# Substitutions in a minibinder against a Shewanella helix-turn-helix protein

The target is a helix-turn-helix domain-containing protein from Shewanella.

Target sequence: MTQDNASGDQVSKQHKAFLRKLYLAHLMDDARHNLLSLGKLTGMPRRTLQDAIASFADIGIEVEFVQDGERHNAGYYRIRTWGPISSAWMDTHVDEVKSLLGVDDADGQATAGNGA

Starting binder: SNYTLEEYREIVERLFNEVPPEPGLQVEGLKKLYDKAMKGDRDTAKMVAEVFANLRELFRRLQ

This is the structural model for those sequences.
Amino acid sequence: MTQDNASGDQVSKQHKAFLRKLYLAHLMDDARHNLLSLGKLTGMPRRTLQDAIASFADIGIEVEFVQDGERHNAGYYRIRTWGPISSAWMDTHVDEVKSLLGVDDADGQATAGNGA
Amino acid sequence: SNYTLEEYREIVERLFNEVPPEPGLQVEGLKKLYDKAMKGDRDTAKMVAEVFANLRELFRRLQ
């Protein structure tokens, strides 16, 4: 009766890392984001976001940062390729991925079924 | 788990030839990676195999 979370029903750390990358890549496709807006939207620490984005290539996703206009702080992440992963599939499964990650969208998106 | 290069390549070869393709995969993006994996690029073969394993795990949890 330990609380050590054998890998039965719990999402492993490795699997969460995979899901996090999918979710972030989807958000970048869905709207223009930088680290600040991603942090506000996801609640993830900046270092977590940076590490995940730097690791996109580990699952074949290529991301670039696009300078938008002449204002130096105007830029956003853009997915150059999803590699082996279907973005269309991700578009239809965003909510499920968020649920598995335990990410809440914002105040208005509290998930009562999640434990919510 | 960490497979040998040949085990990863075998996994990638099966997944690439699967019809219909595994949900969550896109075949066009996979083609570029498949070529690298089959030429012996172990990091690419491992990446594709682990992406597939993670997609299958995701689908299993969503069922």
């Amino acid at each position: 009766m330990t609380q050590d979370n054998a890998s039965g029903d719990q999402v492993s750390k490795q699997h969460k890392a995979f899901l996090r990358k999918l979710y972030l890549a989807h958000l970048m496709d869905d709207a223009r984001h930088n680290l600040l807006s991603l942090g506000k939207l996801t609640g993830m620490p900046r270092r977590t976001l940076q590490d995940a984005i730097a690791s996109f290539a580990d699952i074949g996703i290529e991301v670039e940062f696009v300078q938008d206009g002449e204002r130096h702080n105007a830029g956003y992440y853009r997915i150059r390729t999803w590699g082996p992963i279907s973005s269309a599939w991700m578009d239809t499964h965003v909510d499920e991925v968020k649920s598995l990650l335990g990410v809440d969208d914002a105040d208005g998106q509290a998930t009562a079924g999640n434990g919510a | 788990s960490n497979y040998t290069l040949e085990e990863y390549r075998e996994i990638v070869e099966r997944l690439f030839n699967e019809v219909p393709p595994e949900p969550g995969l896109q075949v066009e993006g996979l083609k570029k990676l498949y070529d690298k994996a089959m030429k012996g690029d172990r990091d690419t073969a491992k990446m594709v195999a682990e992406v597939f394993a993670n997609l299958r795990e995701l689908f299993r949890r969503l069922q």

All structures and effects on binding described here are a prediction model's estimates, not measurements.

## Design 1: L30->Y and L58->G

With L30->Y in the binder's second helix and L58->G in its third, computed binding goes down sharply. In the starting binder, L30 rests against target P84, and L58 against target L19 and W89. The variant cannot be placed reliably on the target. Glycine removes a hydrophobic side chain and tends to weaken helices, while tyrosine may crowd P84, so either could be responsible. The starting binder remains the parent, the best design so far.

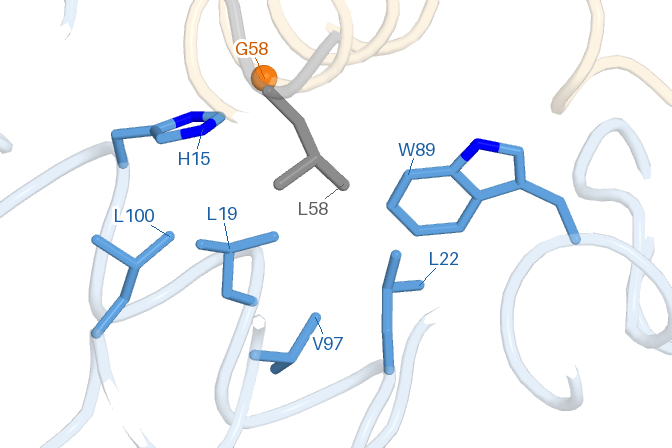
L58->G near target L19, L22 and W89, with the old side chain gray, the new one orange and target residues blue. Here and below, any dashes link polar atoms that lie close in one sampled model; some don't hold up in repeat predictions, and the text doesn't count them.

## Design 2: G29->Y and R61->T

Combining G29->Y in helix 2 with R61->T in helix 3 gives a poorer predicted binder. Y29 lies against target G83 and P84, which glycine only grazed. T61 keeps contact with target L100 but loses the arginine's contact with V11 and its hydrogen bonds to the target backbone at D9 and Q10. The shorter reach plausibly outweighs any gain at 29, although the effects are not separated.

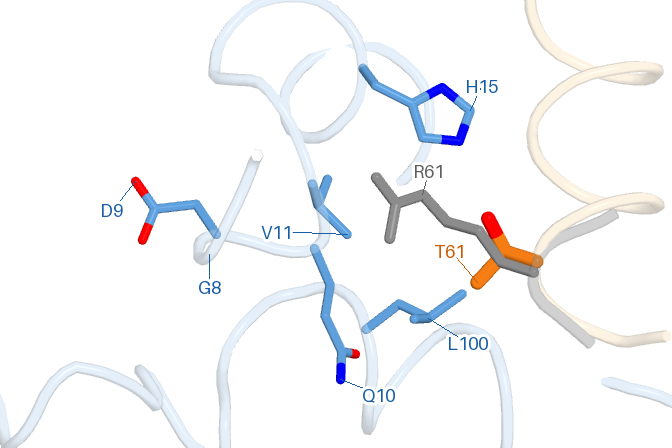
R61->T beside target D9, Q10, V11 and L100.

## Design 3: L62->F

L62->F, near the end of helix 3, is strongly disfavored by the calculation. The leucine sits against target W89 and E96, whereas phenylalanine yields no dependable binding arrangement. Both are hydrophobic, which suggests that the site cannot accommodate a larger, rigid ring.

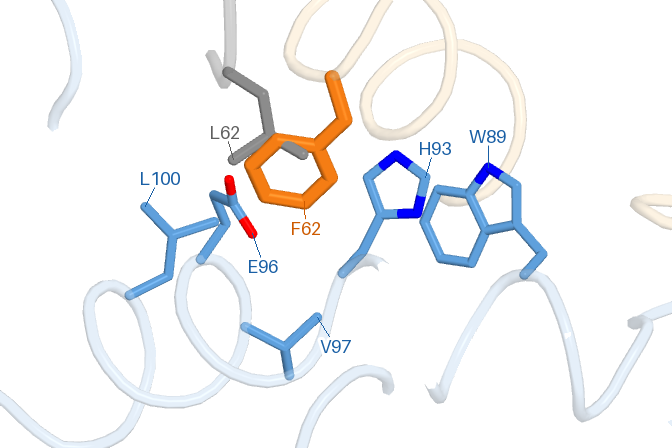
L62->F among target W89, H93, E96 and L100.

## Design 4: N54->K and L58->A

The helix 3 pair N54->K and L58->A is far inferior by the score. In the parent, N54 hydrogen-bonds to target H15 and touches F18, while L58 meets target L19 and W89. The new complex is too uncertain to interpret. Lysine may be a poor partner for the histidine, and alanine may leave hydrophobic surface uncovered.

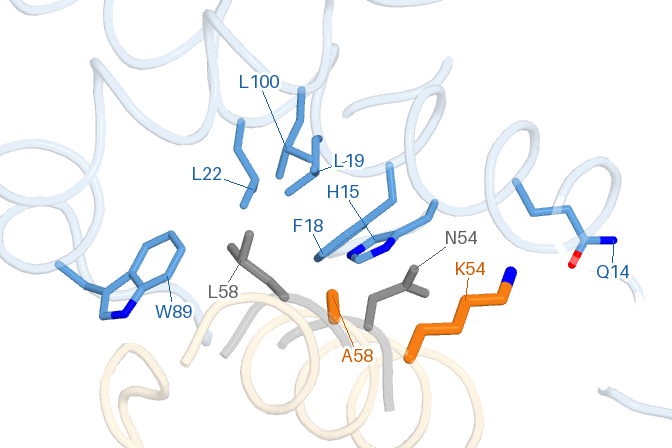
N54->K and L58->A with target H15, F18, L19 and W89.

## Design 5: G24->N

Computed binding goes up with G24->N, in the loop between the binder's first two helices. The backbone hydrogen bond to target S86 persists, and the new side chain both lies against target W89 and hydrogen-bonds to it, a likely source of the gain. Elsewhere, binder Q26 adds a bond to the backbone of target I85 and binder L33 reaches target I59, while binder M47 and L58 shed some contacts. This design becomes the parent.

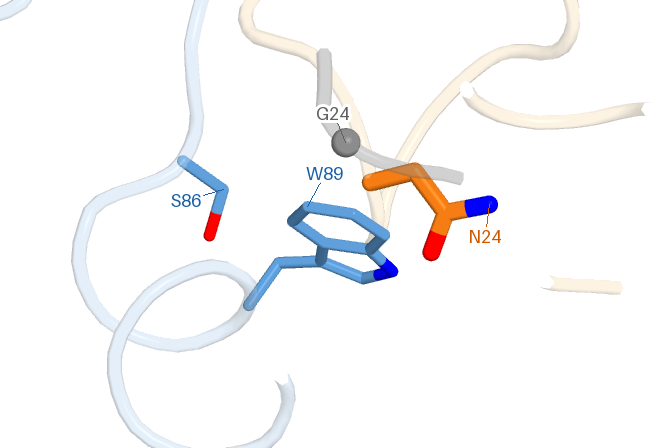
G24->N next to target S86 and W89.

## Design 6: L25->V

The neighboring loop substitution L25->V makes a better predicted binder. Leucine contacts target I85 in the parent, but valine only brushes target P84 and S86. Binder N24 also loses its backbone bond to target S86. These lost contacts do not explain the improvement. V25 is carried forward with N24.

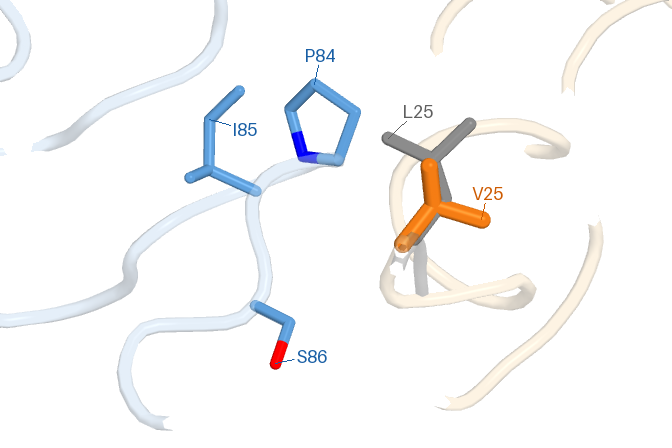
L25->V beside target P84, I85 and S86.

## Design 7: P23->A

P23->A, in the same loop, sends computed binding down steeply. The proline's backbone hydrogen-bonds to target S86, while alanine makes no lasting contact. Proline restricts backbone motion, so it may hold the loop in a shape that suits the target.

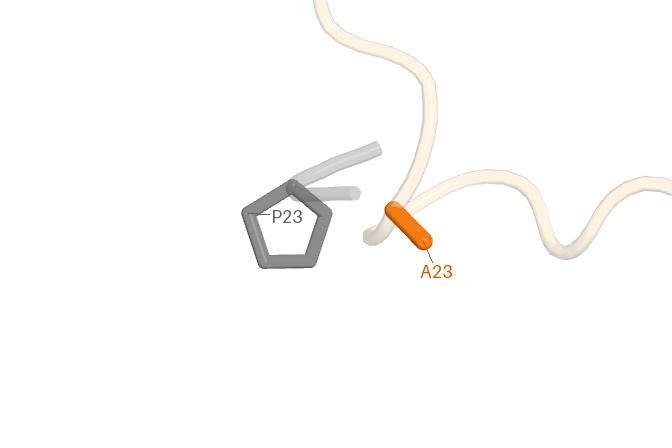
P23->A, with the old binder superimposed on the new pose and no target residue near enough to draw.

## Design 8: V25->Y

The calculation heavily disfavors V25->Y. Like valine, tyrosine only skims target P84 and S86. Farther away, binder F59 loses target W89, although other contacts form. The large ring may shift the binder indirectly, but the local contacts offer no clear cause.

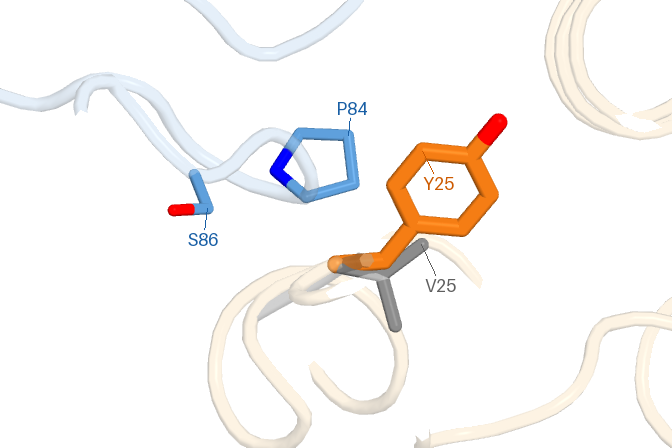
V25->Y near target P84 and S86.

## Design 9: Q26->T and F59->V

Q26->T in the loop and F59->V in helix 3 produce a much poorer predicted binder. Threonine preserves the hydrogen bonds to the backbone of target G83 and P84, but gives up the bond to I85 and the packing against P84 and I85. V59 hardly reaches target W89, on which phenylalanine rested. Either shortened side chain could account for the drop.

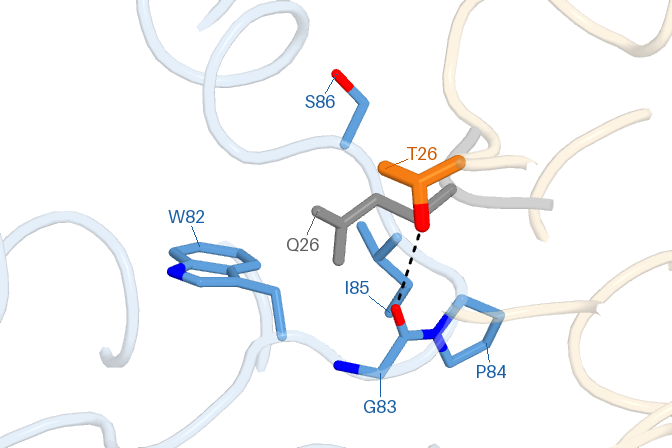
Q26->T alongside target G83, P84, I85 and S86.

## Design 10: N54->Y

By the score, N54->Y is far inferior to the parent. Tyrosine spreads over target Q14, H15 and F18 but lacks asparagine's hydrogen bond to H15. Binder R61 also loses its hold on target Q10 and V11. Added surface apparently cannot replace a well-placed polar group.

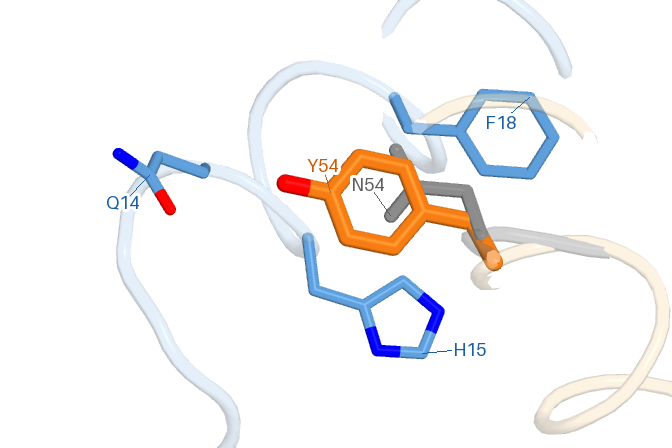
N54->Y facing target Q14, H15 and F18.

## Design 11: E57->K and L62->E

When helix 3 receives E57->K and L62->E, computed binding falls a long way. Residue 57 touches target H15 before and after. E62 gains a hydrogen bond to target H93, but forfeits leucine's packing against target W89, E96 and L100 and brings a negative charge close to E96. Repulsion and lost packing are plausible causes, though K57 may contribute.

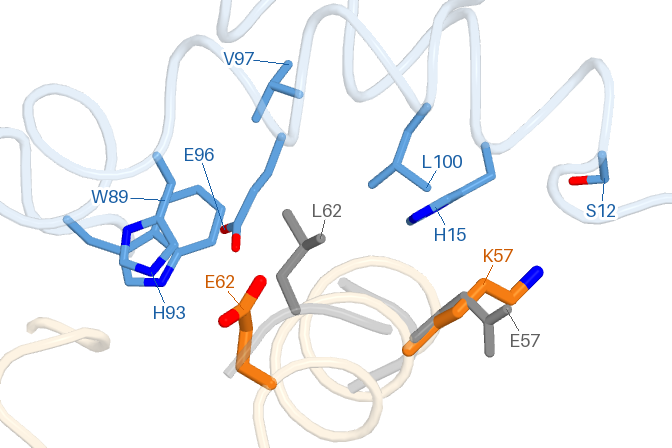
E57->K and L62->E with target H15, W89, H93 and E96.

## Design 12: R61->Y

R61->Y is a much poorer predicted binder. Tyrosine retains contact with target V11 and L100 and adds H15, yet the hydrogen bond to the backbone of target Q10 disappears. As with threonine in design 2, the missing feature seems to be arginine's hydrogen-bonding tip on a long, flexible chain.

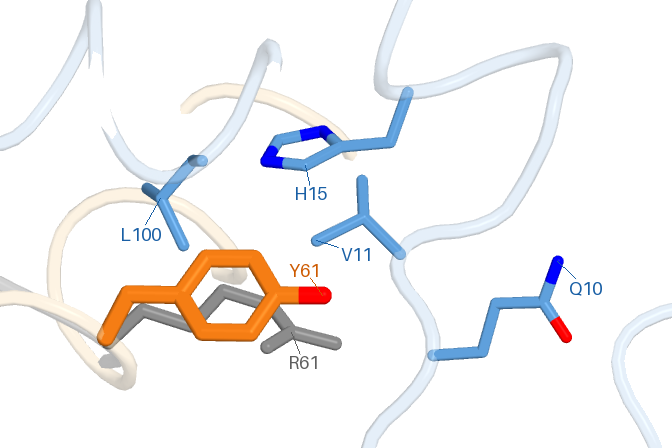
R61->Y among target Q10, V11, H15 and L100.

## Design 13: Q26->A

Computed binding drops greatly with Q26->A. Glutamine hydrogen-bonds to the target backbone at G83, P84 and I85 and nestles against P84 through S86. Alanine maintains no stable contact, even through its backbone. The glutamine side chain therefore appears to fasten the two loops together.

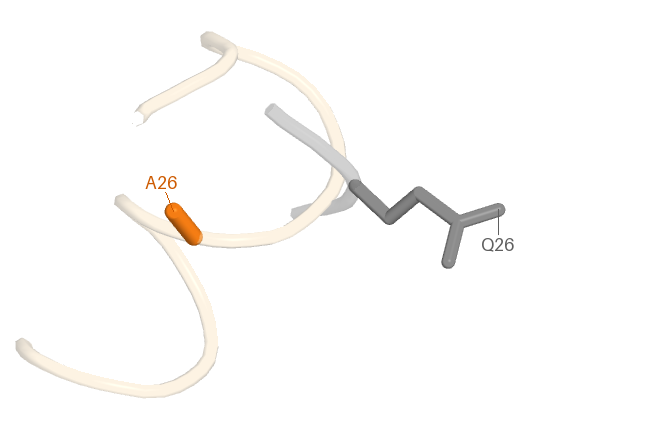
Q26->A, with the old binder overlaid on the new pose and no target residue within drawing range.

## Design 14: P21->K and N24->G

P21->K in helix 1, together with the reversion N24->G, is favored by the calculation. Neither residue at 21 touches the target consistently. G24 gives up contact with target W89 and restores the backbone bond to target S86, while binder P23 loses its own bond to S86. Binder L55 gains target I85, and binder L62 gains target H93.

Asparagine was favored over glycine in design 5, so the gain may come from K21, or the preference at 24 may depend on its neighbors. Both substitutions pass into the new parent.

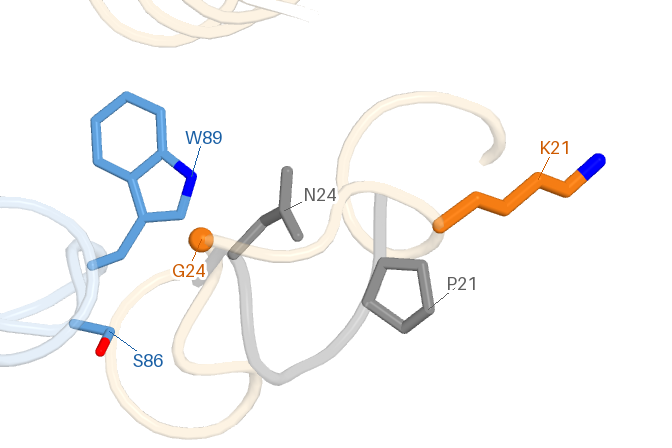
P21->K and N24->G, shown with target S86 and W89.

## Design 15: L58->I

L58->I is inferior by the score. Both isomers touch target W89, but isoleucine exchanges target F18 for H15 and L19. Binder L55 loses target I85, and binder R61 loses target V11. Branching nearer the backbone may alter how the helix seats.

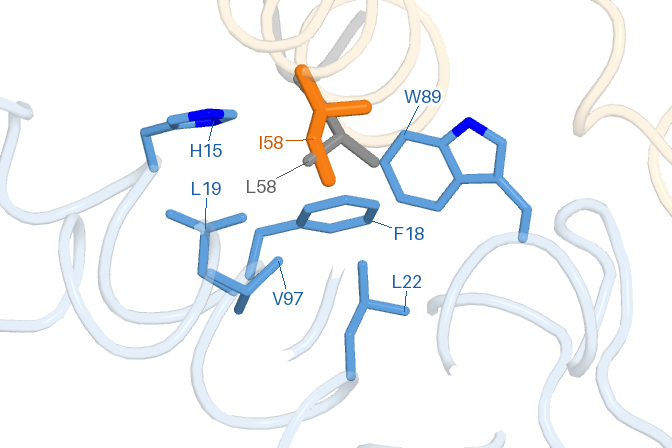
L58->I amid target H15, F18, L19 and W89.

## Design 16: N54->M

With N54->M, computed binding goes down. Methionine touches target Q14, H15 and F18 without hydrogen-bonding to H15, and binder R61 loses its contacts with target D9, Q10 and V11. The resemblance to design 10 suggests that position 54 needs a compact polar side chain.

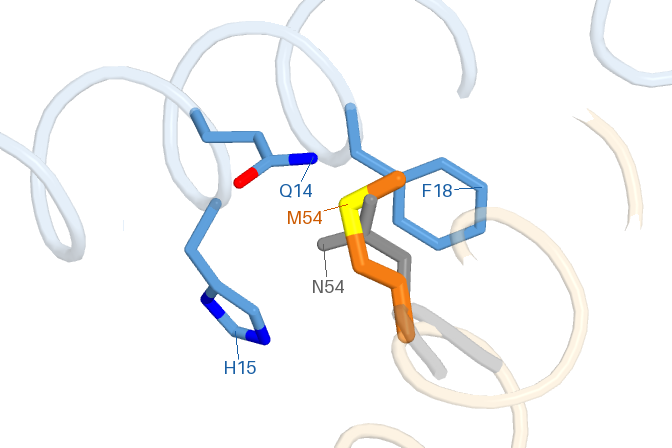
N54->M beside target Q14, H15 and F18.

## The resulting binder

Design 14 is the best overall and a far better predicted binder than the start. Its net substitutions are P21->K and L25->V, neither of which makes substantial contact with the target.

Final binder: SNYTLEEYREIVERLFNEVPKEPGVQVEGLKKLYDKAMKGDRDTAKMVAEVFANLRELFRRLQ

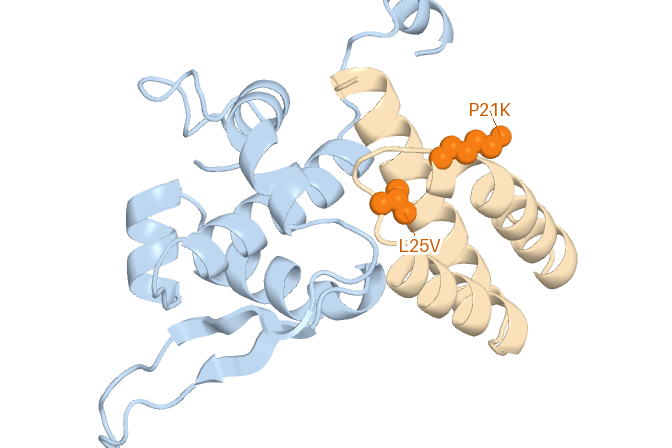
The final complex, with the target pale blue, the binder pale orange and side chains that differ from the start as orange spheres.

## What this target wants from a binder

The predictions favor a binder loop lying along target G83 to S86, anchored by glutamine at 26 and probably shaped by proline at 23. Valine is preferred to leucine or tyrosine at 25, while both glycine and asparagine at 24 appear in favored designs. Binder L30 and L33 add hydrophobic support at target P84.

Along helix 3, the calculation favors a small hydrogen-bonding residue, N54, against target H15, and a long donor, R61, reaching the target backbone at D9 and Q10. Hydrophobic binder residues L55, L58, F59 and L62 cover the surface around target F18 and W89, with leucine preferred over the alternatives tried at 58 and 62.

The predictions argue against enlarging binder position 54, shortening 26, removing the arginine at 61, or placing an aromatic ring at 62. Designs that shrink 58 or 59, or put a negative charge beside target E96, also fare poorly, though each carries a second substitution.